The target is a glutathione S-transferase from Alphaproteobacteria, and the sequence shown may be only one domain of it. Enzymes of this family typically attach glutathione to other molecules. The binder is a nanobody, a single antibody domain that usually meets its target through three loops called CDR1, CDR2 and CDR3. Residues in both chains are numbered sequentially along the sequences shown, so the nanobody numbers do not follow an antibody scheme.

Target sequence: MMLYTAADPAPNPRRVHLFLAAKALELPRTELSLLKREHKLPETLARNPRGQVPFLELDDGRVLAETISICRYLDELHPEPPMFGTTPFERAETDMWIRRVESALGVPVGLVWQHGHPLTARLVTQIPEMAAQARLRVAEAMTWLDQQLGEGAWLAGARPTMADITLLTTLDFAGWIGLPLPETLPALQSWHGRATARFAAQPVTTS

Starting nanobody: DVQLQASGGGSVQAGGSLRLSCVASQNLLLFPSLGWYRQVPGSQRERVALIFNDRITYAGSVEGRFTISRDNAKNSIYLQMNNLKPEDSAVYYCRASFLDGYWGQGTQVTVSS

Co-folded model of the target and the binder:
């Protein structure tokens, strides 16, 4: 199978790359340029009509897109260590937290990126007021996440999961686009240090 | 578009030193990931040094001998390579990445025994 992806640390590709590292799993990779729009070339669109990365092409030619769908499929093929829970409730709780992270934090971070970042100024018609409102939503989401986290906790219980990888990659991206994690959020700061040590301290092999 | 210009390679005897330079056409502060990689013919590129969000890591084979650094005012990253060994012979590539990865054209390092 072949992973079509983009460079680290693009946030959605990075989710899959950190998941693969946590599994000690290597896949053949093809890296596409997002800024040169290689994900929109006819040959890419023939594989994935949405023209988004990452996506996984199977040996039989079937394509699986969406970072969480890709990682869930690979977790089923390579069950140790489990990244999506092992019981029906653990699986549902992990899915719930992934959805919460994407809707409460991922969406507004994406709006700040699209409408407020210098690198996207040439890619979209920017609406500064949309970025300003989205910054407020990011701050609210970070405060809420800090309130949800206990000392030493992970998002979906006692073990780290794909929900934590999703939050880590989203928060790191937010920081890189001008939304650093506030020092006034001690539980989220502590969690970020633990998640970084667990998932992102290891060197990522590139091809 | 981002261009990276690598330089500073050459031939040295084992135990010698070289300093590689890489100049970017854009502000390095836009790139959370800055690194040096090397490749011998027939192999994949191997990461030797990385600056990631101000955290520095090295491949085990070069730790203590190589030092990565950056100069944001000059839009440059550097690799100081000390105590060079024949197995360090490779084409060295700089990389800067955020959403896309940008590669320098490579600079050859050759270490004679």
């Amino acid at each position: 199978m072949m992973l079509y992806t983009a460079a680290d640390p693009a946030p959605n590709p990075r989710r899959v790359h950190l998941f693969l590292a946590a599994k000690a799993l290597e896949l053949p990779r093809t890296e596409l340029s997002l800024l040169k729009r290689e994900h929109k070339l006819p040959e890419t669109l023939a594989r994935n009509p949405r023209g988004q990365v990452p996506f996984l092409e199977l040996d039989d030619g079937r394509v699986l897109a969406e970072t969480i769908s890709i990682c869930r499929y690979l977790d089923e093929l390579h069950p140790e260590p489990p990244m999506f829970g092992t019981t029906p409730f653990e699986r549902a709780e992990t899915d719930m937290w992934i959805r919460r992270v994407e809707s409460a934090l991922g969406v507004p971070v994406g709006l700040v990126w699209q409408h407020g970042h210098p690198l996207t100024a040439r890619l979209v018609t920017q609406i500064p007021e949309m970025a300003a409102q989205a910054r407020l939503r990011v701050a609210e989401a970070m405060t809420w996440l800090d309130q949800q986290l206990g000392e030493g906790a992970w998002l979906a219980g006692a073990r780290p999961t794909m929900a934590d990888i999703t939050l880590l990659t989203t928060l790191d991206f937010a920081g890189w686009i001008g939304l650093p994690l506030p020092e006034t959020l001690p539980a989220l700061q502590s969690w970020h240090g633990r998640a970084t040590a667990r998932f992102a301290a290891q060197p990522v092999t590139t091809s | 578009d981002v261009q990276l210009q690598a330089s500073g390679g050459g031939s040295v005897q084992a135990g010698g030193s070289l300093r590689l330079s890489c100049v970017a056409s854009q502000n390095l502060l836009l790139f959370p990931s800055l690194g040096w990689y090397r490749q011998v013919p027939g192999s994949q590129r191997e990461r030797v040094a990385l600056i990631f969000n101000d955290r520095i890591t090295y491949a085990g084979s070069v730790e203590g001998r190589f030092t990565i650094s950056r100069d944001n005012a000059k839009n440059s990253i550097y690799l100081q390579m000390n105590n060079l060994k024949p197995e360090d012979s490779a084409v060295y590539y700089c990389r800067a990445s955020f959403l896309d990865g940008y590669w320098g054209q490579g600079t050859q390092v050759t270490v004679s025994s």

The target site combined helices, a short stretch of strand and several loops. It had greasy and aromatic surface from Leu34, Leu35, Trp113, Leu119 and Trp176, with Pro9 in a nearby loop. Polar and charged groups lay among them, including Asp8, Arg14, Glu31, Asp172 and His192. A binder there had to cover the greasy parts while still satisfying the polar ones.

The structures and binding effects described here are plausible, but all of them are computed and none was measured. The starting nanobody had no reliable predicted placement on the target, so its contacts could not be described. Each trial changed the parent sequence, meaning the best design so far, and an edit was carried forward only if the prediction improved.

## Trial 1: F98A

For F98A, in CDR3 of the nanobody, the model expected binding to rise sharply. With Phe98 in place, there was no trustworthy complex to examine. With Ala98, the nanobody settled into a defined predicted position, and the new side chain rested against the target's Trp176. A likely reason is size: the small alanine may have fitted beside that tryptophan where the bulky phenylalanine did not. F98A joined the parent sequence.

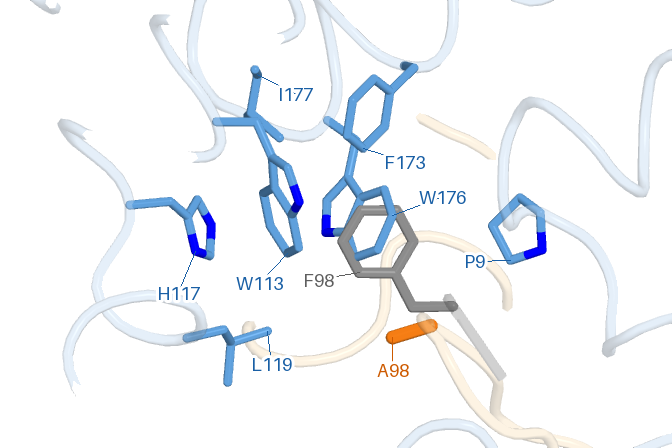
Close-up of F98A, with the old side chain gray, the new one orange and the target's residues blue, including Trp113, Leu119 and Trp176. Dashes in these pictures mark polar contacts in a single prediction; the discussion ignores those that don't recur across predictions.

## Trial 2: F52R

F52R, in CDR2, was expected to weaken binding severely. In the parent sequence, the nanobody's Phe52 lay against the target's Pro9, Arg14 and Asp172. With Arg52, the model could no longer place the nanobody dependably. Arginine is long and charged, so it was probably a poor substitute for an apolar side chain beside Pro9. The parent sequence kept Phe52.

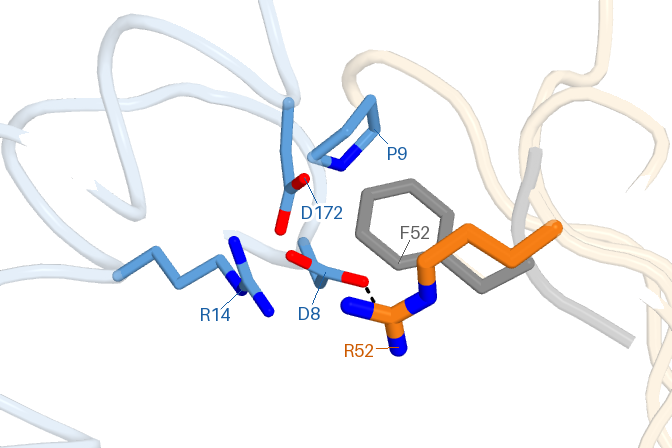
Close-up of F52R with the target's Asp8, Pro9, Arg14 and Asp172.

## Trial 3: T57I

Looking at T57I, also in CDR2, the predicted binding verdict was neutral. Thr57 of the nanobody had made no lasting contact with the target. Ile57 reached the target's Thr196 and Ala201, and the nanobody's Arg55 gained a hydrogen bond to the target's His192. These additions looked useful, yet the prediction hardly moved, and the contacts do not explain why. The parent sequence kept Thr57.

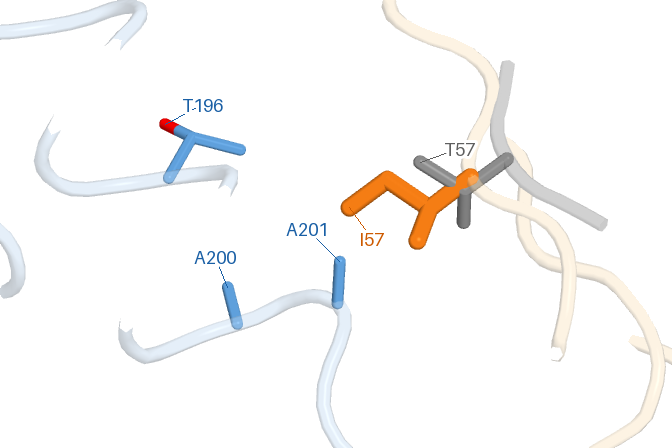
Close-up of T57I with the target's Thr196, Ala200 and Ala201.

## Trial 4: N53F and R95K

For N53F in CDR2 together with R95K in CDR3, the model expected binding to fall. The nanobody's Asn53 had used its side chain to hydrogen-bond the backbone of the target's Asp172, while also touching Trp176. Phe53 kept only the Trp176 contact. At position 95, lysine preserved arginine's salt bridge with the target's Glu31.

Other contacts shifted too. The nanobody's Ser33 and Phe52 gained contacts with the target's Asp8, but Ser33 left Pro9, Ser97 lost its hydrogen bond to the backbone of Asp8, and Ala98 came away from Trp176. Phenylalanine's side chain cannot form the hydrogen bond that asparagine's did, which may have contributed, but the pair was tested together and the blame cannot be divided. Neither edit was kept.

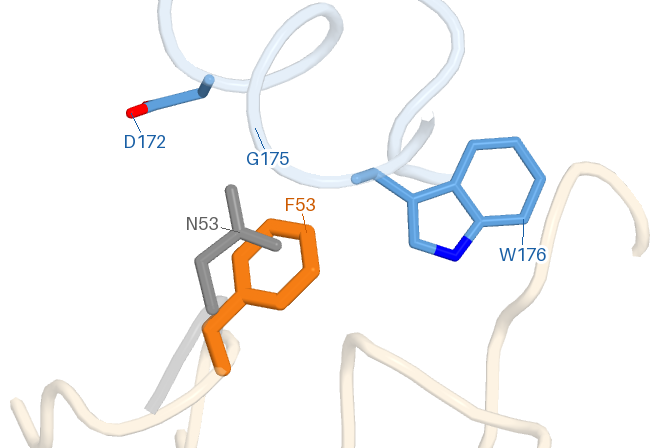
Close-up of N53F with the target's Asp172, Gly175 and Trp176.

## Trial 5: A98M

A98M, in CDR3, was expected to weaken binding. Both the parent's Ala98 and the new Met98 rested against the target's Trp176, so the listed contact did not change. Methionine is longer and bulkier, and limited room is a reasonable inference, one that also fits the earlier comparison of phenylalanine with alanine. Ala98 stayed in the parent sequence.

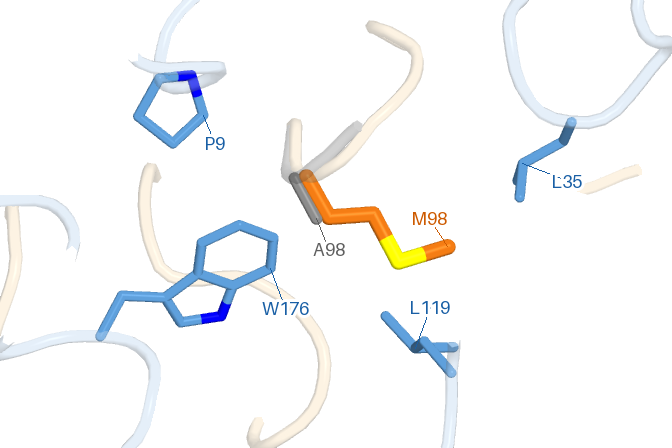
Close-up of A98M with the target's Pro9, Leu35, Leu119 and Trp176.

## Trial 6: D100W

Looking at D100W, in CDR3, the predicted binding verdict was strongly unfavorable. The nanobody's Asp100 had hydrogen-bonded to the target's Ser33 and to the backbone of Leu34 and Leu35, and it also lay against Ser33 and Leu35. With Trp100, no dependable complex remained. Tryptophan is much larger and lacks aspartate's negatively charged acceptor group, so it probably could not take over this role. Asp100 was retained.

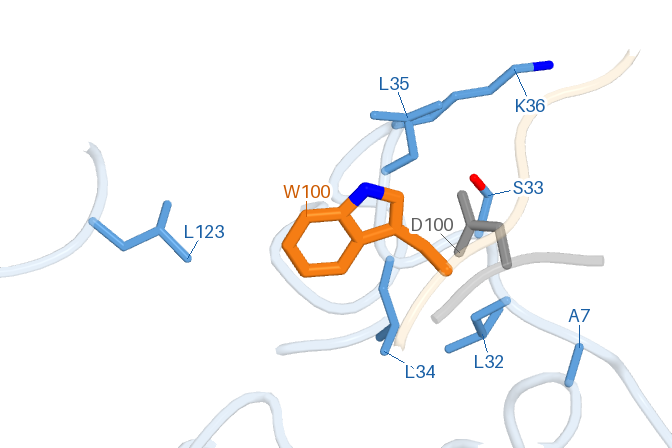
Close-up of D100W with target residues including Ser33, Leu34 and Leu35.

## Trial 7: R95L and L99F

For R95L and L99F, both in CDR3, the model expected binding to fall steeply. The nanobody's Arg95 had formed a salt bridge with the target's Glu31, and its Leu99 had nestled among Leu34, Leu35, Trp113 and Trp176. After the double edit, the predicted placement was no longer reliable. Leucine carries no charge to pair with Glu31, which offers one possible reason, but the larger phenylalanine at position 99 could equally have been responsible. The parent sequence was unchanged.

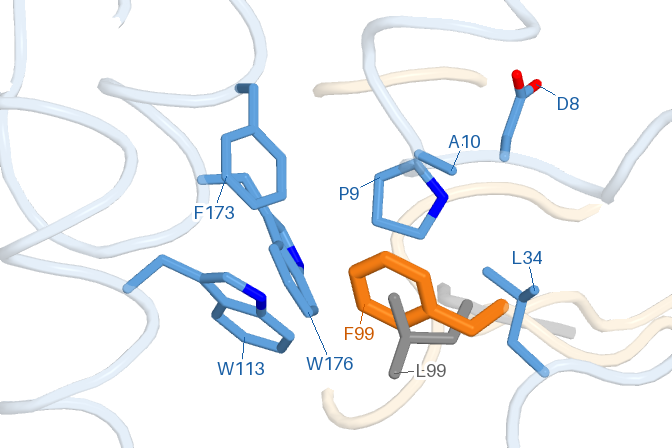
Close-up of L99F with target residues including Leu34, Trp113 and Trp176.

## Trial 8: L99P

L99P, in CDR3, was expected to weaken binding drastically. The parent's Leu99 touched the target's Leu34, Leu35, Trp113 and Trp176, whereas Pro99 left the model without a dependable placement. This edit was tested alone, so the loss can be assigned to position 99. Proline's smaller, more rigid side chain probably could not fill the same greasy space. Leu99 remained.

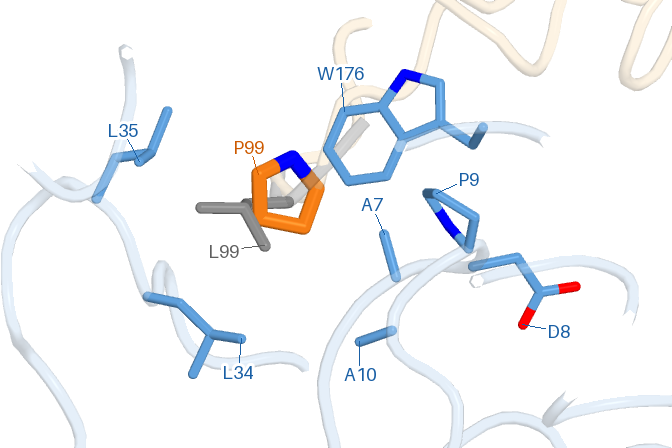
Close-up of L99P with target residues including Pro9, Leu34, Leu35 and Trp176.

## Trial 9: R55G and L99G

Looking at R55G in CDR2 and L99G in CDR3, the predicted binding verdict was strongly unfavorable. The nanobody's Arg55 had only grazed the target's His192, while Leu99 held its place among Leu34, Leu35, Trp113 and Trp176. With both glycines, the complex could not be placed with confidence. Glycine has no side chain to cover greasy surface, a plausible cause at position 99, although this trial alone cannot separate the two edits. Neither was kept.

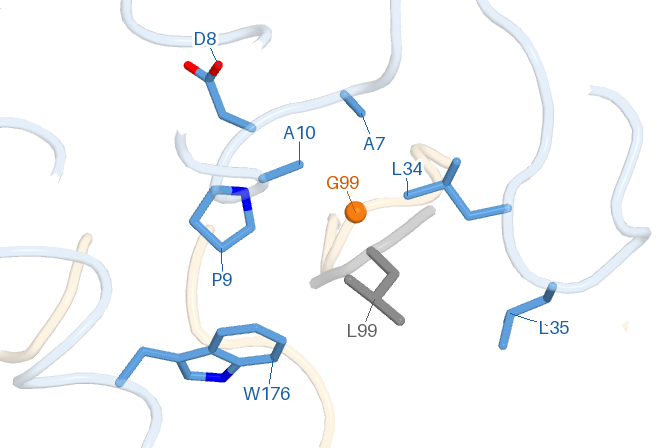
Close-up of L99G with target residues including Pro9, Leu34, Leu35 and Trp176.

## Trial 10: S33Y

For S33Y, in CDR1, the model expected binding to rise. The parent's Ser33 touched only the target's Pro9. Tyr33 covered both Asp8 and Pro9 and added a hydrogen bond to Asp8. Elsewhere, the nanobody's Asn53 gained contact with the target's Gly175 and a hydrogen bond to the backbone of Trp176, and Leu99 reached Leu119, while Pro32 lost Pro9. Tyrosine offers a broad aromatic face as well as a hydroxyl, which probably suited this mixed surface. S33Y was carried forward.

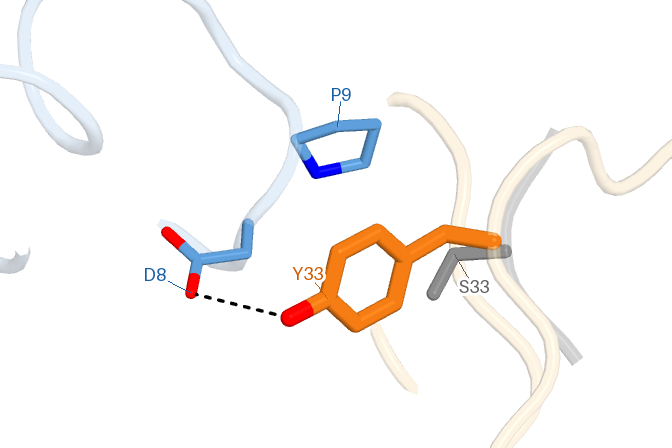
Close-up of S33Y with the target's Asp8 and Pro9.

## Trial 11: F52S

F52S, in CDR2, was expected to weaken binding severely. The nanobody's Phe52 was still covering the target's Pro9, Arg14 and Asp172, and with Ser52 the predicted placement became unreliable. Serine is small and polar, so it probably gave up too much apolar contact. Phe52 stayed.

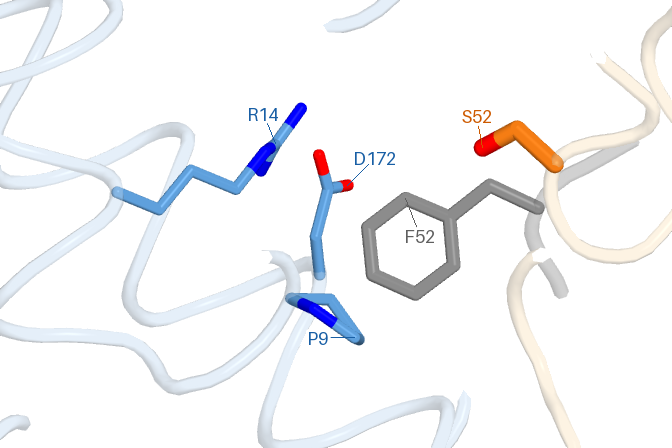
Close-up of F52S with the target's Pro9, Arg14 and Asp172.

## Trial 12: S97Y

Looking at S97Y, in CDR3, the predicted binding verdict was strongly unfavorable. The nanobody's Ser97 had used its side chain to hydrogen-bond the backbone of the target's Asp8. With Tyr97, no dependable complex was found. Tyrosine also has a hydroxyl, so its much greater size is the likelier problem. Ser97 was retained.

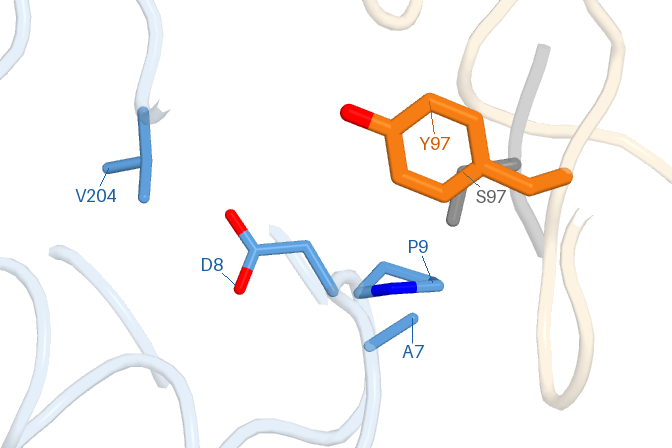
Close-up of S97Y with the target's Ala7, Asp8, Pro9 and Val204.

## Trial 13: F52L and T57I

For F52L and T57I, both in CDR2, the model expected binding to rise. The nanobody's Leu52 kept Phe52's contacts with the target's Pro9 and Asp172 but released Arg14. Thr57 had made only slight contact with Thr196, Ala200 and Ala201, while Ile57 pressed firmly against all three.

Pro32 of the nanobody regained Pro9, and Arg47 reached Val204. In exchange, Tyr33 lost its hydrogen bond to Asp8, and Asn53 lost its contacts with Gly175 and the backbone of Trp176. Both new side chains are apolar, which probably suited their surroundings. T57I alone had been neutral in an earlier parent sequence, but F52L was never tested alone, so the gain belongs to the pair. Both edits were carried forward.

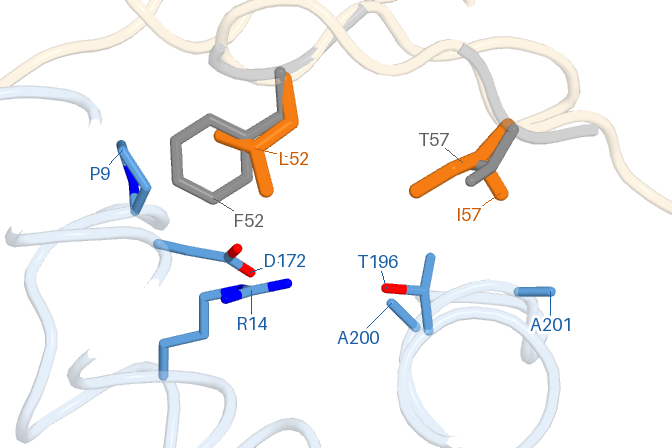
Close-up of F52L and T57I with the target's Pro9, Arg14, Asp172, Thr196, Ala200 and Ala201.

## Trial 14: P32F

P32F, in CDR1, was expected to weaken binding severely. The nanobody's Pro32 had touched the target's Pro9 and Trp176. Phe32 kept both and added Phe173, and Gln44 gained a hydrogen bond to Glu26, but Leu99 lost Trp176. The bulkier ring may have disturbed that neighboring contact, though the contacts do not fully account for so large a drop. Pro32 stayed.

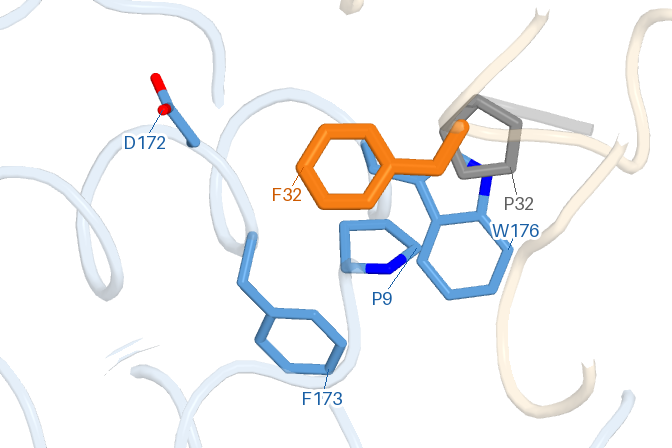
Close-up of P32F with the target's Pro9, Asp172, Phe173 and Trp176.

## Trial 15: N53E

Looking at N53E, in CDR2, the predicted binding verdict was strongly unfavorable. The nanobody's Asn53 had hydrogen-bonded to the backbone of the target's Asp172. Glu53 lost that bond and lay against Trp176 instead, while Leu52 also lost Asp172. Losing the hydrogen bond probably mattered, as it may have when phenylalanine was tried here. Asn53 was retained.

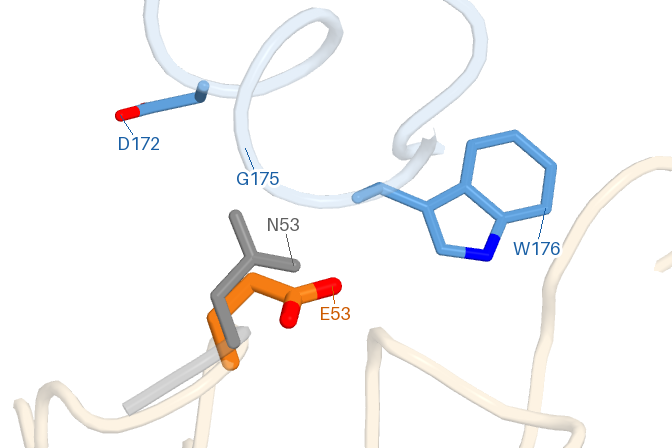
Close-up of N53E with the target's Asp172, Gly175 and Trp176.

## The final design and its lessons

The best design was the parent sequence left by trial 13, which carried F98A, S33Y, F52L and T57I. It was predicted to bind far better than the starting nanobody, with a confidently modelled interface.

Final nanobody: DVQLQASGGGSVQAGGSLRLSCVASQNLLLFPYLGWYRQVPGSQRERVALILNDRIIYAGSVEGRFTISRDNAKNSIYLQMNNLKPEDSAVYYCRASALDGYWGQGTQVTVSS

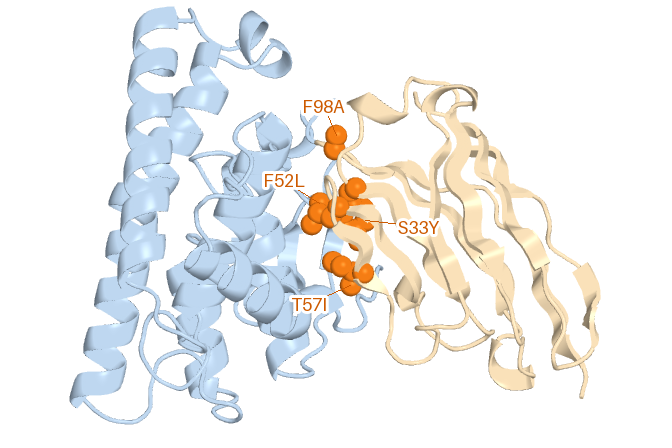
The whole final complex, with the target pale blue, the nanobody pale orange and the side chains that differ from the start shown as orange spheres.

The predictions favor a binder whose CDR3 joins greasy contact to precise polar contact. Position 99 needs leucine to fill the space among the target's Leu34, Leu35, Trp113, Leu119 and Trp176. Proline failed there alone, while phenylalanine and glycine failed only alongside other edits. Position 100 favors aspartate for Ser33 and the backbone of Leu34 and Leu35. Position 98 favors small alanine beside Trp176, and position 97 favors serine over bulky tyrosine near Asp8. At position 95, a positive charge suits Glu31, though no edit there was tested alone.

In CDR2, position 52 favors an apolar side chain near Pro9, not arginine or serine. Asparagine at position 53 is favored for its hydrogen bond to the backbone of Asp172. Isoleucine at position 57 suits Thr196, Ala200 and Ala201, but its benefit appeared only together with F52L. In CDR1, tyrosine at position 33 suits Asp8 and Pro9, and compact proline at position 32 is favored over phenylalanine.

The main things to avoid are bulk at positions 97 and 98, polar replacements at position 52 and the loss of Asp100 or Leu99. More contacts did not always mean a better prediction, so each new contact should be weighed against those it displaces.